# Substitutions in a minibinder against molybdenum cofactor guanylyltransferase

The target was molybdenum cofactor guanylyltransferase from Thiohalophilus.

Target sequence: MNFPEPTEVTGIVLAGGRARRMQGEDKGLLLYQGRPLIEHVCERLRPQLARLCINANRHPDTYRRYGYPVFADQWPDYAGPLAGFYSALQQCEGDWFCFVPCDTPCLPGDLVERLCAAARREQVPLVSVSDGQRLHGTVCLLHRSCEAALQTYYEQDGHRVQEWIRNQPHAVVDYADQPRALLNINEPQQLDT

Starting binder sequence: MTQEEMLKEVESQFREFASGDQLDPMDLYFDKIAKYLTEEEYLKADEIHEKVLSEYQKRILKQ

The predicted pose of the binder on its target:
Amino acid sequence: MNFPEPTEVTGIVLAGGRARRMQGEDKGLLLYQGRPLIEHVCERLRPQLARLCINANRHPDTYRRYGYPVFADQWPDYAGPLAGFYSALQQCEGDWFCFVPCDTPCLPGDLVERLCAAARREQVPLVSVSDGQRLHGTVCLLHRSCEAALQTYYEQDGHRVQEWIRNQPHAVVDYADQPRALLNINEPQQLDT
Amino acid sequence: MTQEEMLKEVESQFREFASGDQLDPMDLYFDKIAKYLTEEEYLKADEIHEKVLSEYQKRILKQ
Repeated sequence: MNFPEPTEVTGIVLAGGRARRMQGEDKGLLLYQGRPLIEHVCERLRPQLARLCINANRHPDTYRRYGYPVFADQWPDYAGPLAGFYSALQQCEGDWFCFVPCDTPCLPGDLVERLCAAARREQVPLVSVSDGQRLHGTVCLLHRSCEAALQTYYEQDGHRVQEWIRNQPHAVVDYADQPRALLNINEPQQLDT
Repeated sequence: MTQEEMLKEVESQFREFASGDQLDPMDLYFDKIAKYLTEEEYLKADEIHEKVLSEYQKRILKQ
């Protein structure tokens, strides 16, 4: 497999909430500093890679207003982030995909560069990130060759992104020195500082 | 043990891991128990997990 430069990567912003637990809110549409979370994330990620798509199961026309293609999950019932991974492999262009959740508005500007460098250095098809405390499995770079393992894990009723990653050849980029880089925002004014 | 009692025990375990700054062990614990949960129980446990992580994040950033 050919390892990517950032300009060969397709970005996917995960805006698909779990339909069965939805309380009428799409997290990506919550305002953070006066703008929807999804807008912050797209602005941080888009300059780092070739193209960007949004994975959303609700409000597709709303998300399309940000100027990116929108696709829904292809797996039925409740769908964790793994459904977004699989659906991107089926519906989006490219061989290398960078996934990020819609609630990480402080993504670092070197994210895609560091993921690509780690994939090349370690010769692996899958790279994720740690904040020094835990693996953030929904922030990752993967090659489309991961599709078979992903489908197998799903067919075995696997739900845990971190477990799936740990069971694959992978690398981890450490952002422990940037404690806000992987911050998940759950409320509009979650943190002032 | 009822579903409600099991979820209270799961939450207690998540909070114990979080209080000790042991978030990777918390995820490994969740990975292990997820195999024995129904789909409904998993979704509820995952909601609790996200709540505990959010509270942890707020606490750390205030320090």

Each effect reported here rests on a score for a predicted interface, so structures and outcomes alike were computed rather than measured.

## Leu23Pro, Asp46Leu and Ser54Asp

The variant carrying Leu23Pro, Asp46Leu and Ser54Asp was predicted to bind far more weakly than the starting design, which remained the incumbent, or best design so far. In the binder's second helix, Leu23 had rested against target Gln133 and Arg134. In its third helix, Asp46 had formed a salt bridge with target Arg18, and Ser54 a hydrogen bond with target Asn186.

The variant could not be placed reliably on the target. Proline restricts the backbone and leucine cannot pair with arginine's charge, but any of the substitutions might have been responsible.

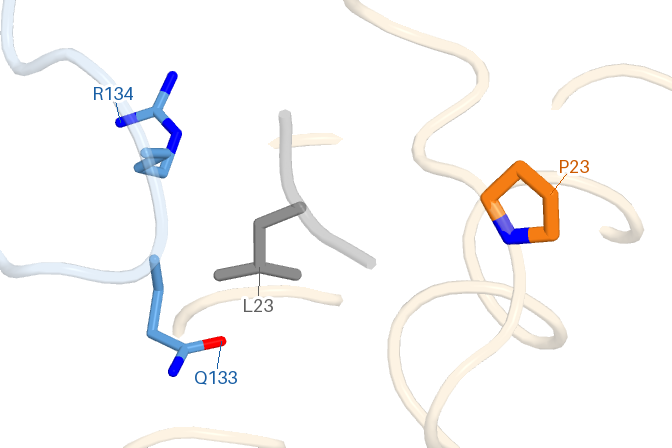
Leu23Pro is overlaid on the earlier pose beside target Gln133 and Arg134, with the old side chain gray, the new one orange and target residues blue. These views use one predicted model apiece and draw its polar contacts as dashes; some don't hold up in repeat predictions, and the text doesn't count them.

## Glu39Pro, His49Gln and Leu53Tyr

Glu39Pro, His49Gln and Leu53Tyr, all in the third helix, together came out ahead in the prediction and were carried forward. Binder position 39 gave up a marginal contact with target Asp77 and Tyr78. Gln49 only grazed target Arg134 and Arg160, as histidine had, and Tyr53 took over leucine's packing against Arg134.

Elsewhere, binder Tyr42 gained a hydrogen bond to target Arg160, while binder Tyr56 lost one to target Gln133. These modest changes did not clearly explain the gain.

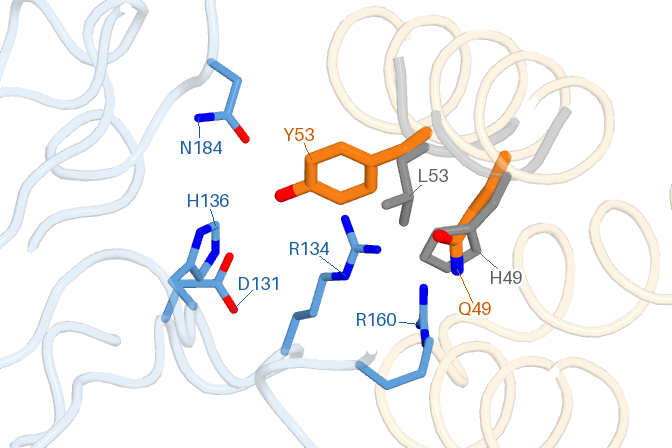
Leu53Tyr and His49Gln are shown with target Arg134, Arg160 and Asn184.

## Tyr53Gln, Gln57Arg and Lys58Ala

Combining Tyr53Gln, Gln57Arg and Lys58Ala gave a variant far inferior to the new incumbent by the score. Binder Gln53 still lay against target Arg134, but Ala58 lost lysine's contact with target Gln190. Gln57 had touched target Leu183 and hydrogen-bonded to the Asn184 backbone; arginine instead reached target Asp131, forming a salt bridge, and the Pro179 backbone.

Although binder Tyr56 recovered its hydrogen bond, Asp24, Asp27 and Tyr42 lost polar links to target Gln133, Arg134 and Arg160, respectively. The new salt bridge apparently could not offset this wider disturbance.

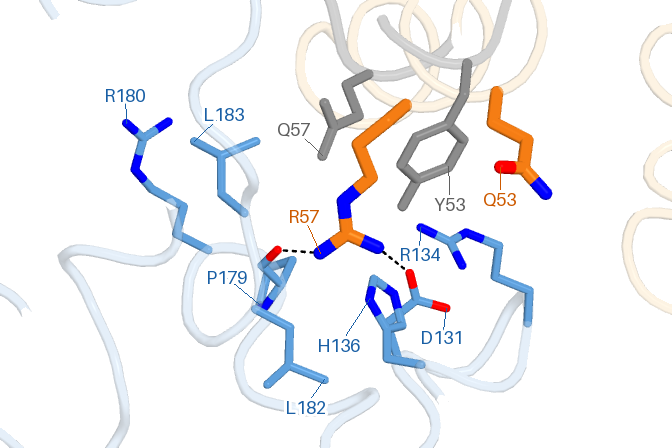
Gln57Arg and Tyr53Gln appear among target Asp131, Arg134, Pro179 and Leu183.

## Asp31Tyr, Tyr42Ala and Glu50Leu

With Asp31Tyr, Tyr42Ala and Glu50Leu, the binder was predicted to bind much worse. In the incumbent, Asp31 and Tyr42 converged on target Arg160 from different helices, offering a salt bridge and a hydrogen bond, while Glu50 paired with target Lys27.

No dependable model of the new complex emerged. Depriving these positively charged target residues of their partners was a plausible cause, though the individual effects could not be separated.

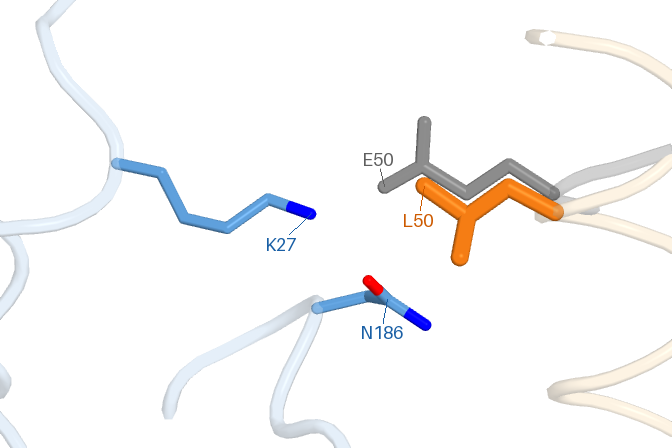
Glu50Leu is superimposed on the earlier pose near target Lys27 and Asn186.

## Asp24Leu, Asp46Thr and Gln57Ala

The variant with Asp24Leu, Asp46Thr and Gln57Ala fell far behind in the prediction, and its position on the target was uncertain. Binder Asp24, in the second helix, had nestled against a target loop, touching Arg134 and hydrogen-bonding to the backbones of Gln133 and Leu135. Asp46 had only brushed target Arg160, and Gln57 had bonded to the backbone of target Asn184.

Leucine and alanine side chains cannot form hydrogen bonds, so polar contacts at either 24 or 57 might have mattered. This variant could not distinguish them or exclude position 46.

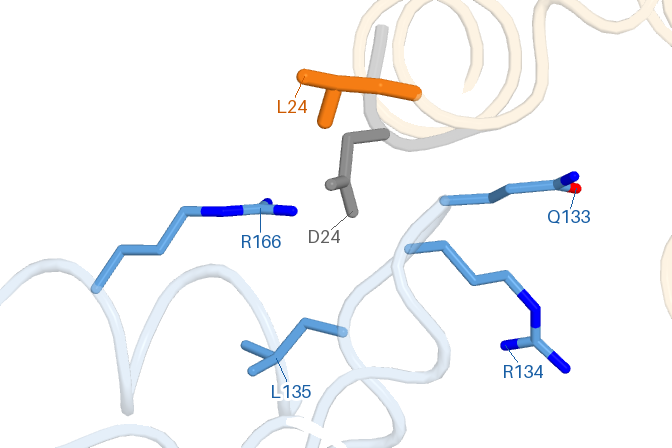
Asp24Leu is drawn with target Gln133, Arg134, Leu135 and Arg166.

## Asp31Asn, Tyr53Leu and Ser54Leu

Taken together, Asp31Asn, Tyr53Leu and Ser54Leu were expected to hurt, and none was kept. Binder Asn31 stayed against target Arg160 and Glu163, but a hydrogen bond replaced the salt bridge to Arg160. Leu53 still met target Arg134, and Leu54 leaned on target Asn186. Binder Ala34 and Lys58 lost touch with target Arg160 and Gln190, respectively.

Asparagine has nearly the shape of aspartate without its charge, so the result was consistent with Arg160 preferring an acidic partner. Undoing the earlier substitution at 53, or changing 54, could also have contributed.

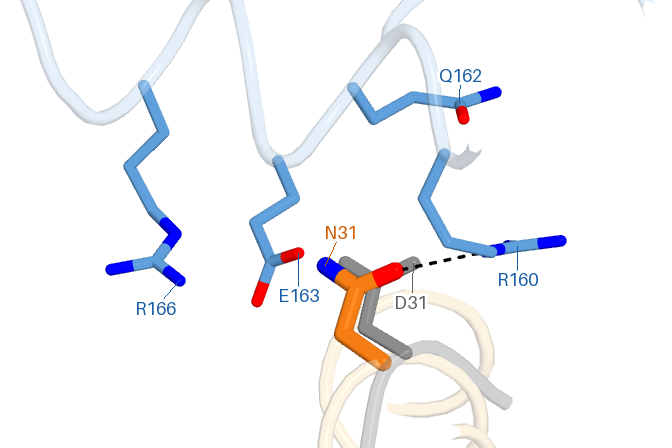
Asp31Asn is shown beside target Arg160, Gln162, Glu163 and Arg166.

## Asp24Ser

The variant bearing only Asp24Ser was predicted to bind more weakly than the incumbent. Serine preserved the backbone-to-backbone hydrogen bond with target Gln133, which uses no side-chain atoms, but lost the contact with target Arg134 and the bond to the Leu135 backbone. Farther away, binder Tyr42 lost its hydrogen bond to target Arg160, and Glu47 its contact with target Arg21.

This single substitution showed that the side chain at 24 mattered to the prediction. Serine was probably too short to engage the loop, and it offered no charge to the neighboring arginines.

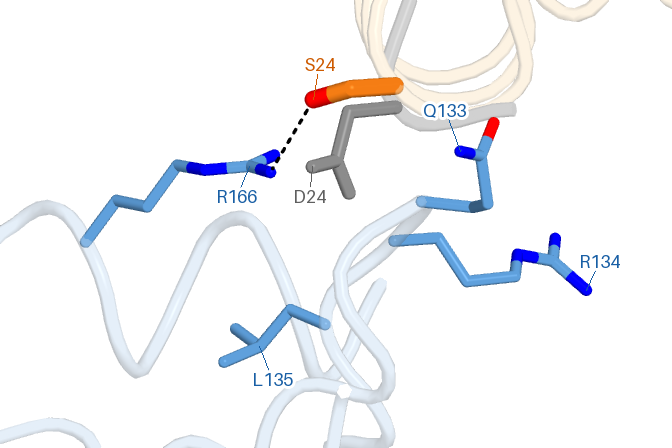
Asp24Ser appears with target Gln133, Arg134, Leu135 and Arg166.

## Ala34Tyr, Glu47Asp and Glu50Asn

Ala34Tyr, Glu47Asp and Glu50Asn left the score about level, and the incumbent stood. Binder Ala34 had touched only target Arg160, whereas tyrosine also covered Gly158 and His159 and hydrogen-bonded to Tyr153, Glu163 and the His159 backbone. Binder Asp47 exchanged contact with target Arg21 for salt bridges to Arg18 and Arg20.

Against this, position 50 lost its salt bridge to target Lys27, and binder Tyr42 its hydrogen bond to Arg160. Gains and losses may have cancelled, or each may have been worth little.

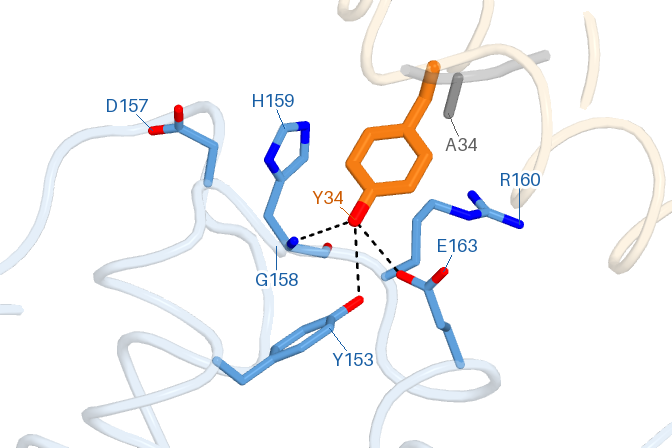
Ala34Tyr is drawn among target Tyr153, Gly158, His159, Arg160 and Glu163.

## Met26Asp

On its own, Met26Asp was expected to hurt severely. Binder Met26, in the second helix, had made only glancing contact with target Arg134, and the variant had no trustworthy placement, so the contacts did not explain the loss. Methionine may have supported the packing of the binder's own helices, a task for which a short, charged side chain is poorly suited.

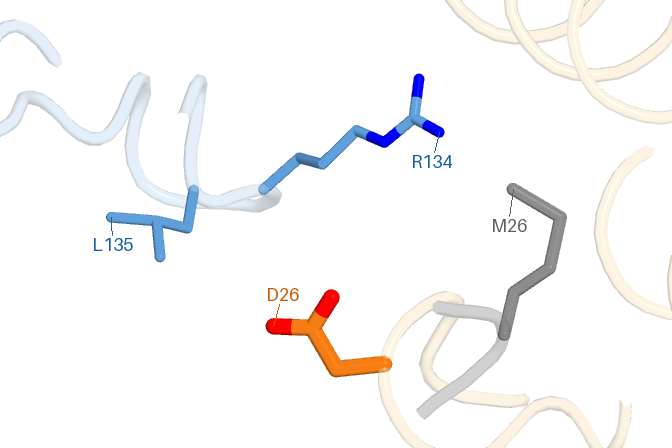
Met26Asp is laid over the earlier pose next to target Arg134 and Leu135.

## Leu23Ser, Gln49Trp and Ser54Glu

Much weaker binding was predicted for Leu23Ser, Gln49Trp and Ser54Glu, with no convincing arrangement of the complex. Binder Leu23 had lain against target Gln133 and Arg134, while Gln49 had skimmed target Arg134 and Arg160, and Ser54 target Asn186 and Gln190.

Serine offered less packing surface, and tryptophan may have crowded the interface. Like the first variant, this one both removed Leu23 and put an acid at 54, leaving both changes suspect and neither isolated.

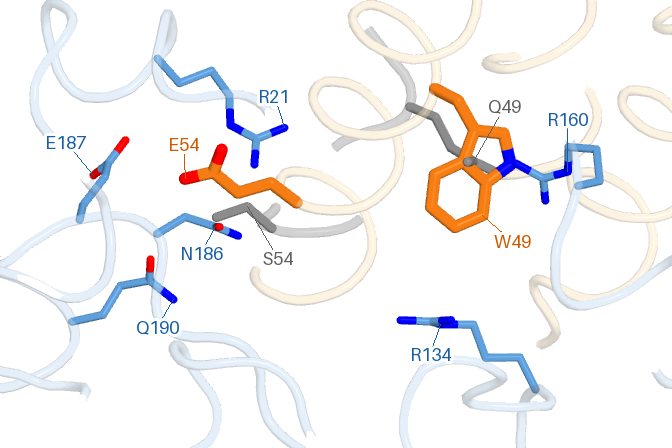
Ser54Glu and Gln49Trp are shown with target Arg134, Arg160, Asn186, Glu187 and Gln190.

## Gln57Ala

With Gln57Ala alone, the binder was predicted to bind more tightly and became the incumbent. Alanine scarcely reached target Leu183 and Asn184, giving up glutamine's hydrogen bond to the Asn184 backbone. However, binder Tyr53 now lay against Asn184 and bonded to that backbone itself, and binder Ile60 settled onto Leu183. Binder Glu47 lost its contact with target Arg21.

The small, helix-favoring alanine seemingly made room for its neighbors to engage the loop. Its earlier poor showing therefore probably arose from the accompanying Asp24Leu or Asp46Thr, illustrating how a combination can conceal a useful substitution.

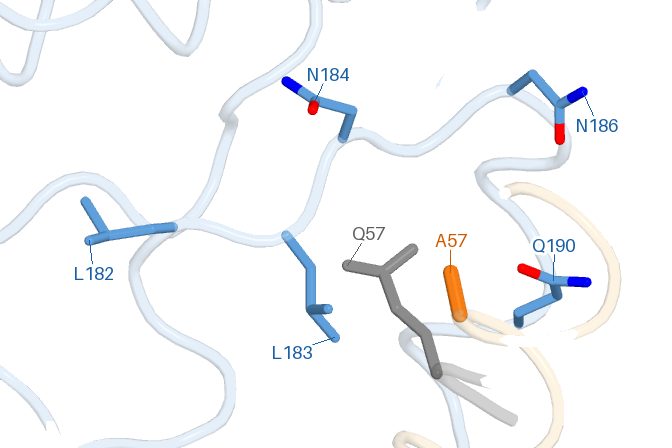
Gln57Ala appears beside target Leu182, Leu183 and Asn184.

## Glu50Trp

Glu50Trp came out far behind the new incumbent in the prediction. It removed the binder's salt bridge to target Lys27, and no reliable bound position was found. Charge loss was probably not the whole explanation, because the variant containing Glu50Asn had held level, albeit with other new contacts. A bulky, largely nonpolar ring may have fitted badly in this polar site.

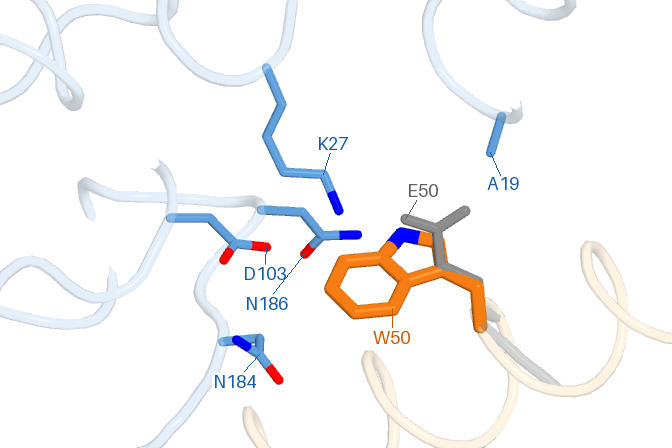
Glu50Trp is overlaid on the earlier pose among target Lys27, Asp103, Asn184 and Asn186.

## Ser54Met

Ser54Met made no appreciable difference to predicted binding and was not adopted. Binder Ser54 had hydrogen-bonded to target Asn186, whereas methionine stretched along target Asn184, Ile185 and Asn186. Packing by a flexible side chain apparently made up for the bond, suggesting that extra size at 54 was not by itself behind the earlier losses.

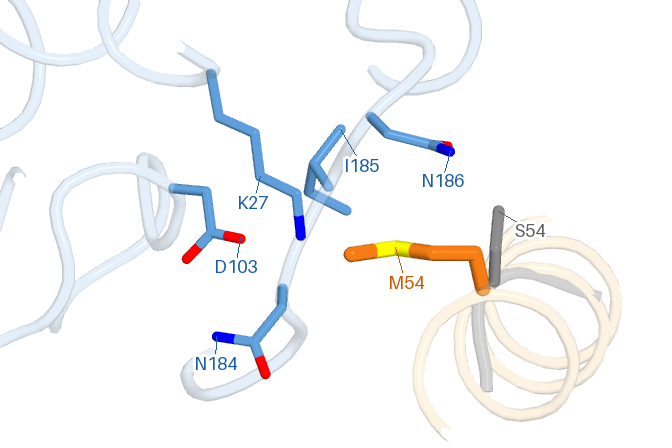
Ser54Met is drawn with target Asn184, Ile185 and Asn186.

## Glu50Leu, Lys58Tyr and Leu61Asp

By the score, the combination of Glu50Leu, Lys58Tyr and Leu61Asp was greatly inferior, and its binding geometry was unresolved. Binder Glu50 and Lys58 had formed salt bridges with target Lys27 and Glu187, respectively. Leu61, near the end of the third helix, had sat among target Arg180, Leu183, Gln190 and Leu191.

Placing a carboxylate against target leucines was probably costly, as was giving up the charge pairs, but no single substitution could be blamed.

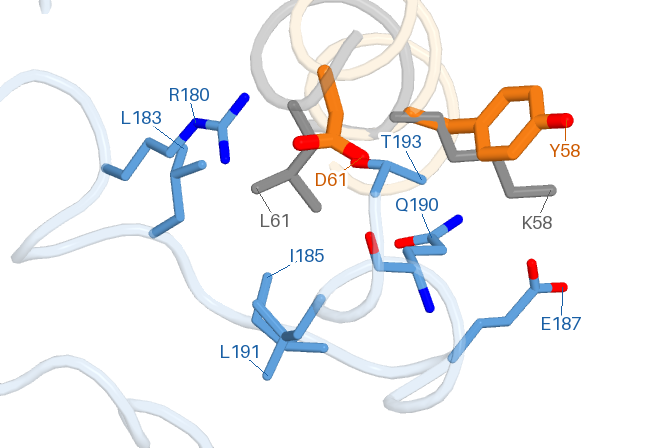
Leu61Asp and Lys58Tyr are superimposed on the earlier pose with target Arg180, Leu183, Glu187, Gln190 and Leu191.

## Leu43Glu

The Leu43Glu variant was predicted to bind about as well as the incumbent, which was retained. Binder Leu43, in the third helix, had rested on target Arg18; glutamate formed salt bridges with both Arg18 and Arg20. Charged groups must shed some water to pair, and that cost may have absorbed the benefit.

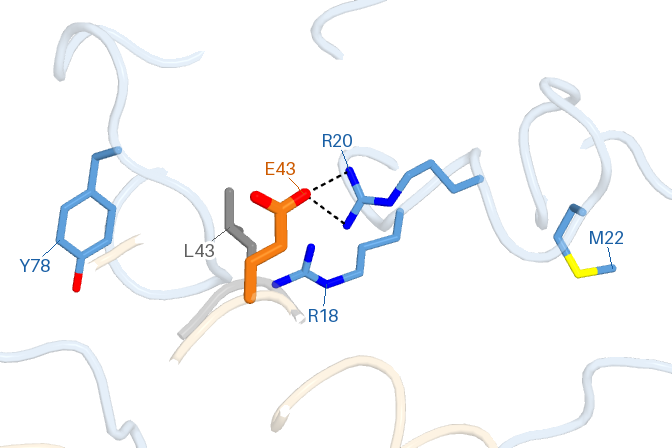
Leu43Glu is shown near target Arg18, Arg20, Met22 and Tyr78.

## The design with Glu39Pro, His49Gln, Leu53Tyr and Gln57Ala

The best design overall carried Glu39Pro, His49Gln, Leu53Tyr and Gln57Ala. It was predicted to bind better than the starting design, and its interface was modelled with confidence.

Final binder sequence: MTQEEMLKEVESQFREFASGDQLDPMDLYFDKIAKYLTPEEYLKADEIQEKVYSEYAKRILKQ

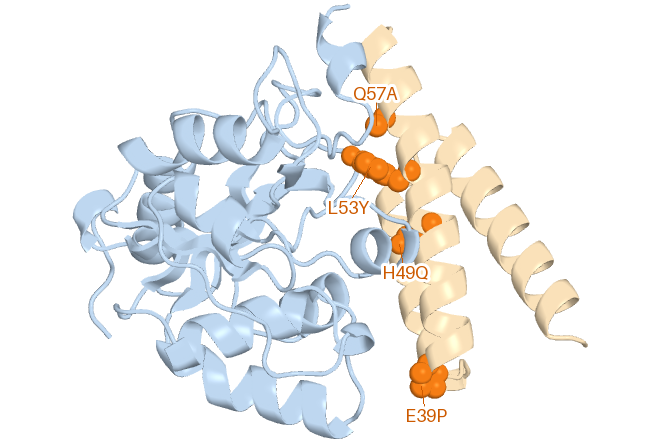
The whole final complex is shown with the target pale blue, the binder pale orange and the side chains that differ from the start as orange spheres.

The predictions favored a binder that met the target's basic residues with acids: Asp24 at the Gln133 to Leu135 loop and Arg166, Asp27 at Arg134 and Arg160, Asp31 at Arg160, Asp46 at Arg18, and Glu50 at Lys27. Of these, only Asp24 and Glu50 were tested singly. Around the acids, the favored design used hydrophobic and aromatic side chains, with Leu23 against target Gln133 and Arg134, Phe30 and Tyr42 against Arg160, and Ile60 and Leu61 against Leu183. With tyrosine at binder position 53, a small alanine was preferred at 57, apparently letting the tyrosine reach the backbone of target Asn184.

The predictions argued against serine at binder position 24, aspartate in place of Met26, and tryptophan at 50. Less certainly, since the evidence came from combinations, they disfavored leucine at 50, acids at 54 or 61, and the loss of Leu23 or Asp31. Methionine at 54 and glutamate at 43 were tolerated, but their new contacts brought no predicted gain.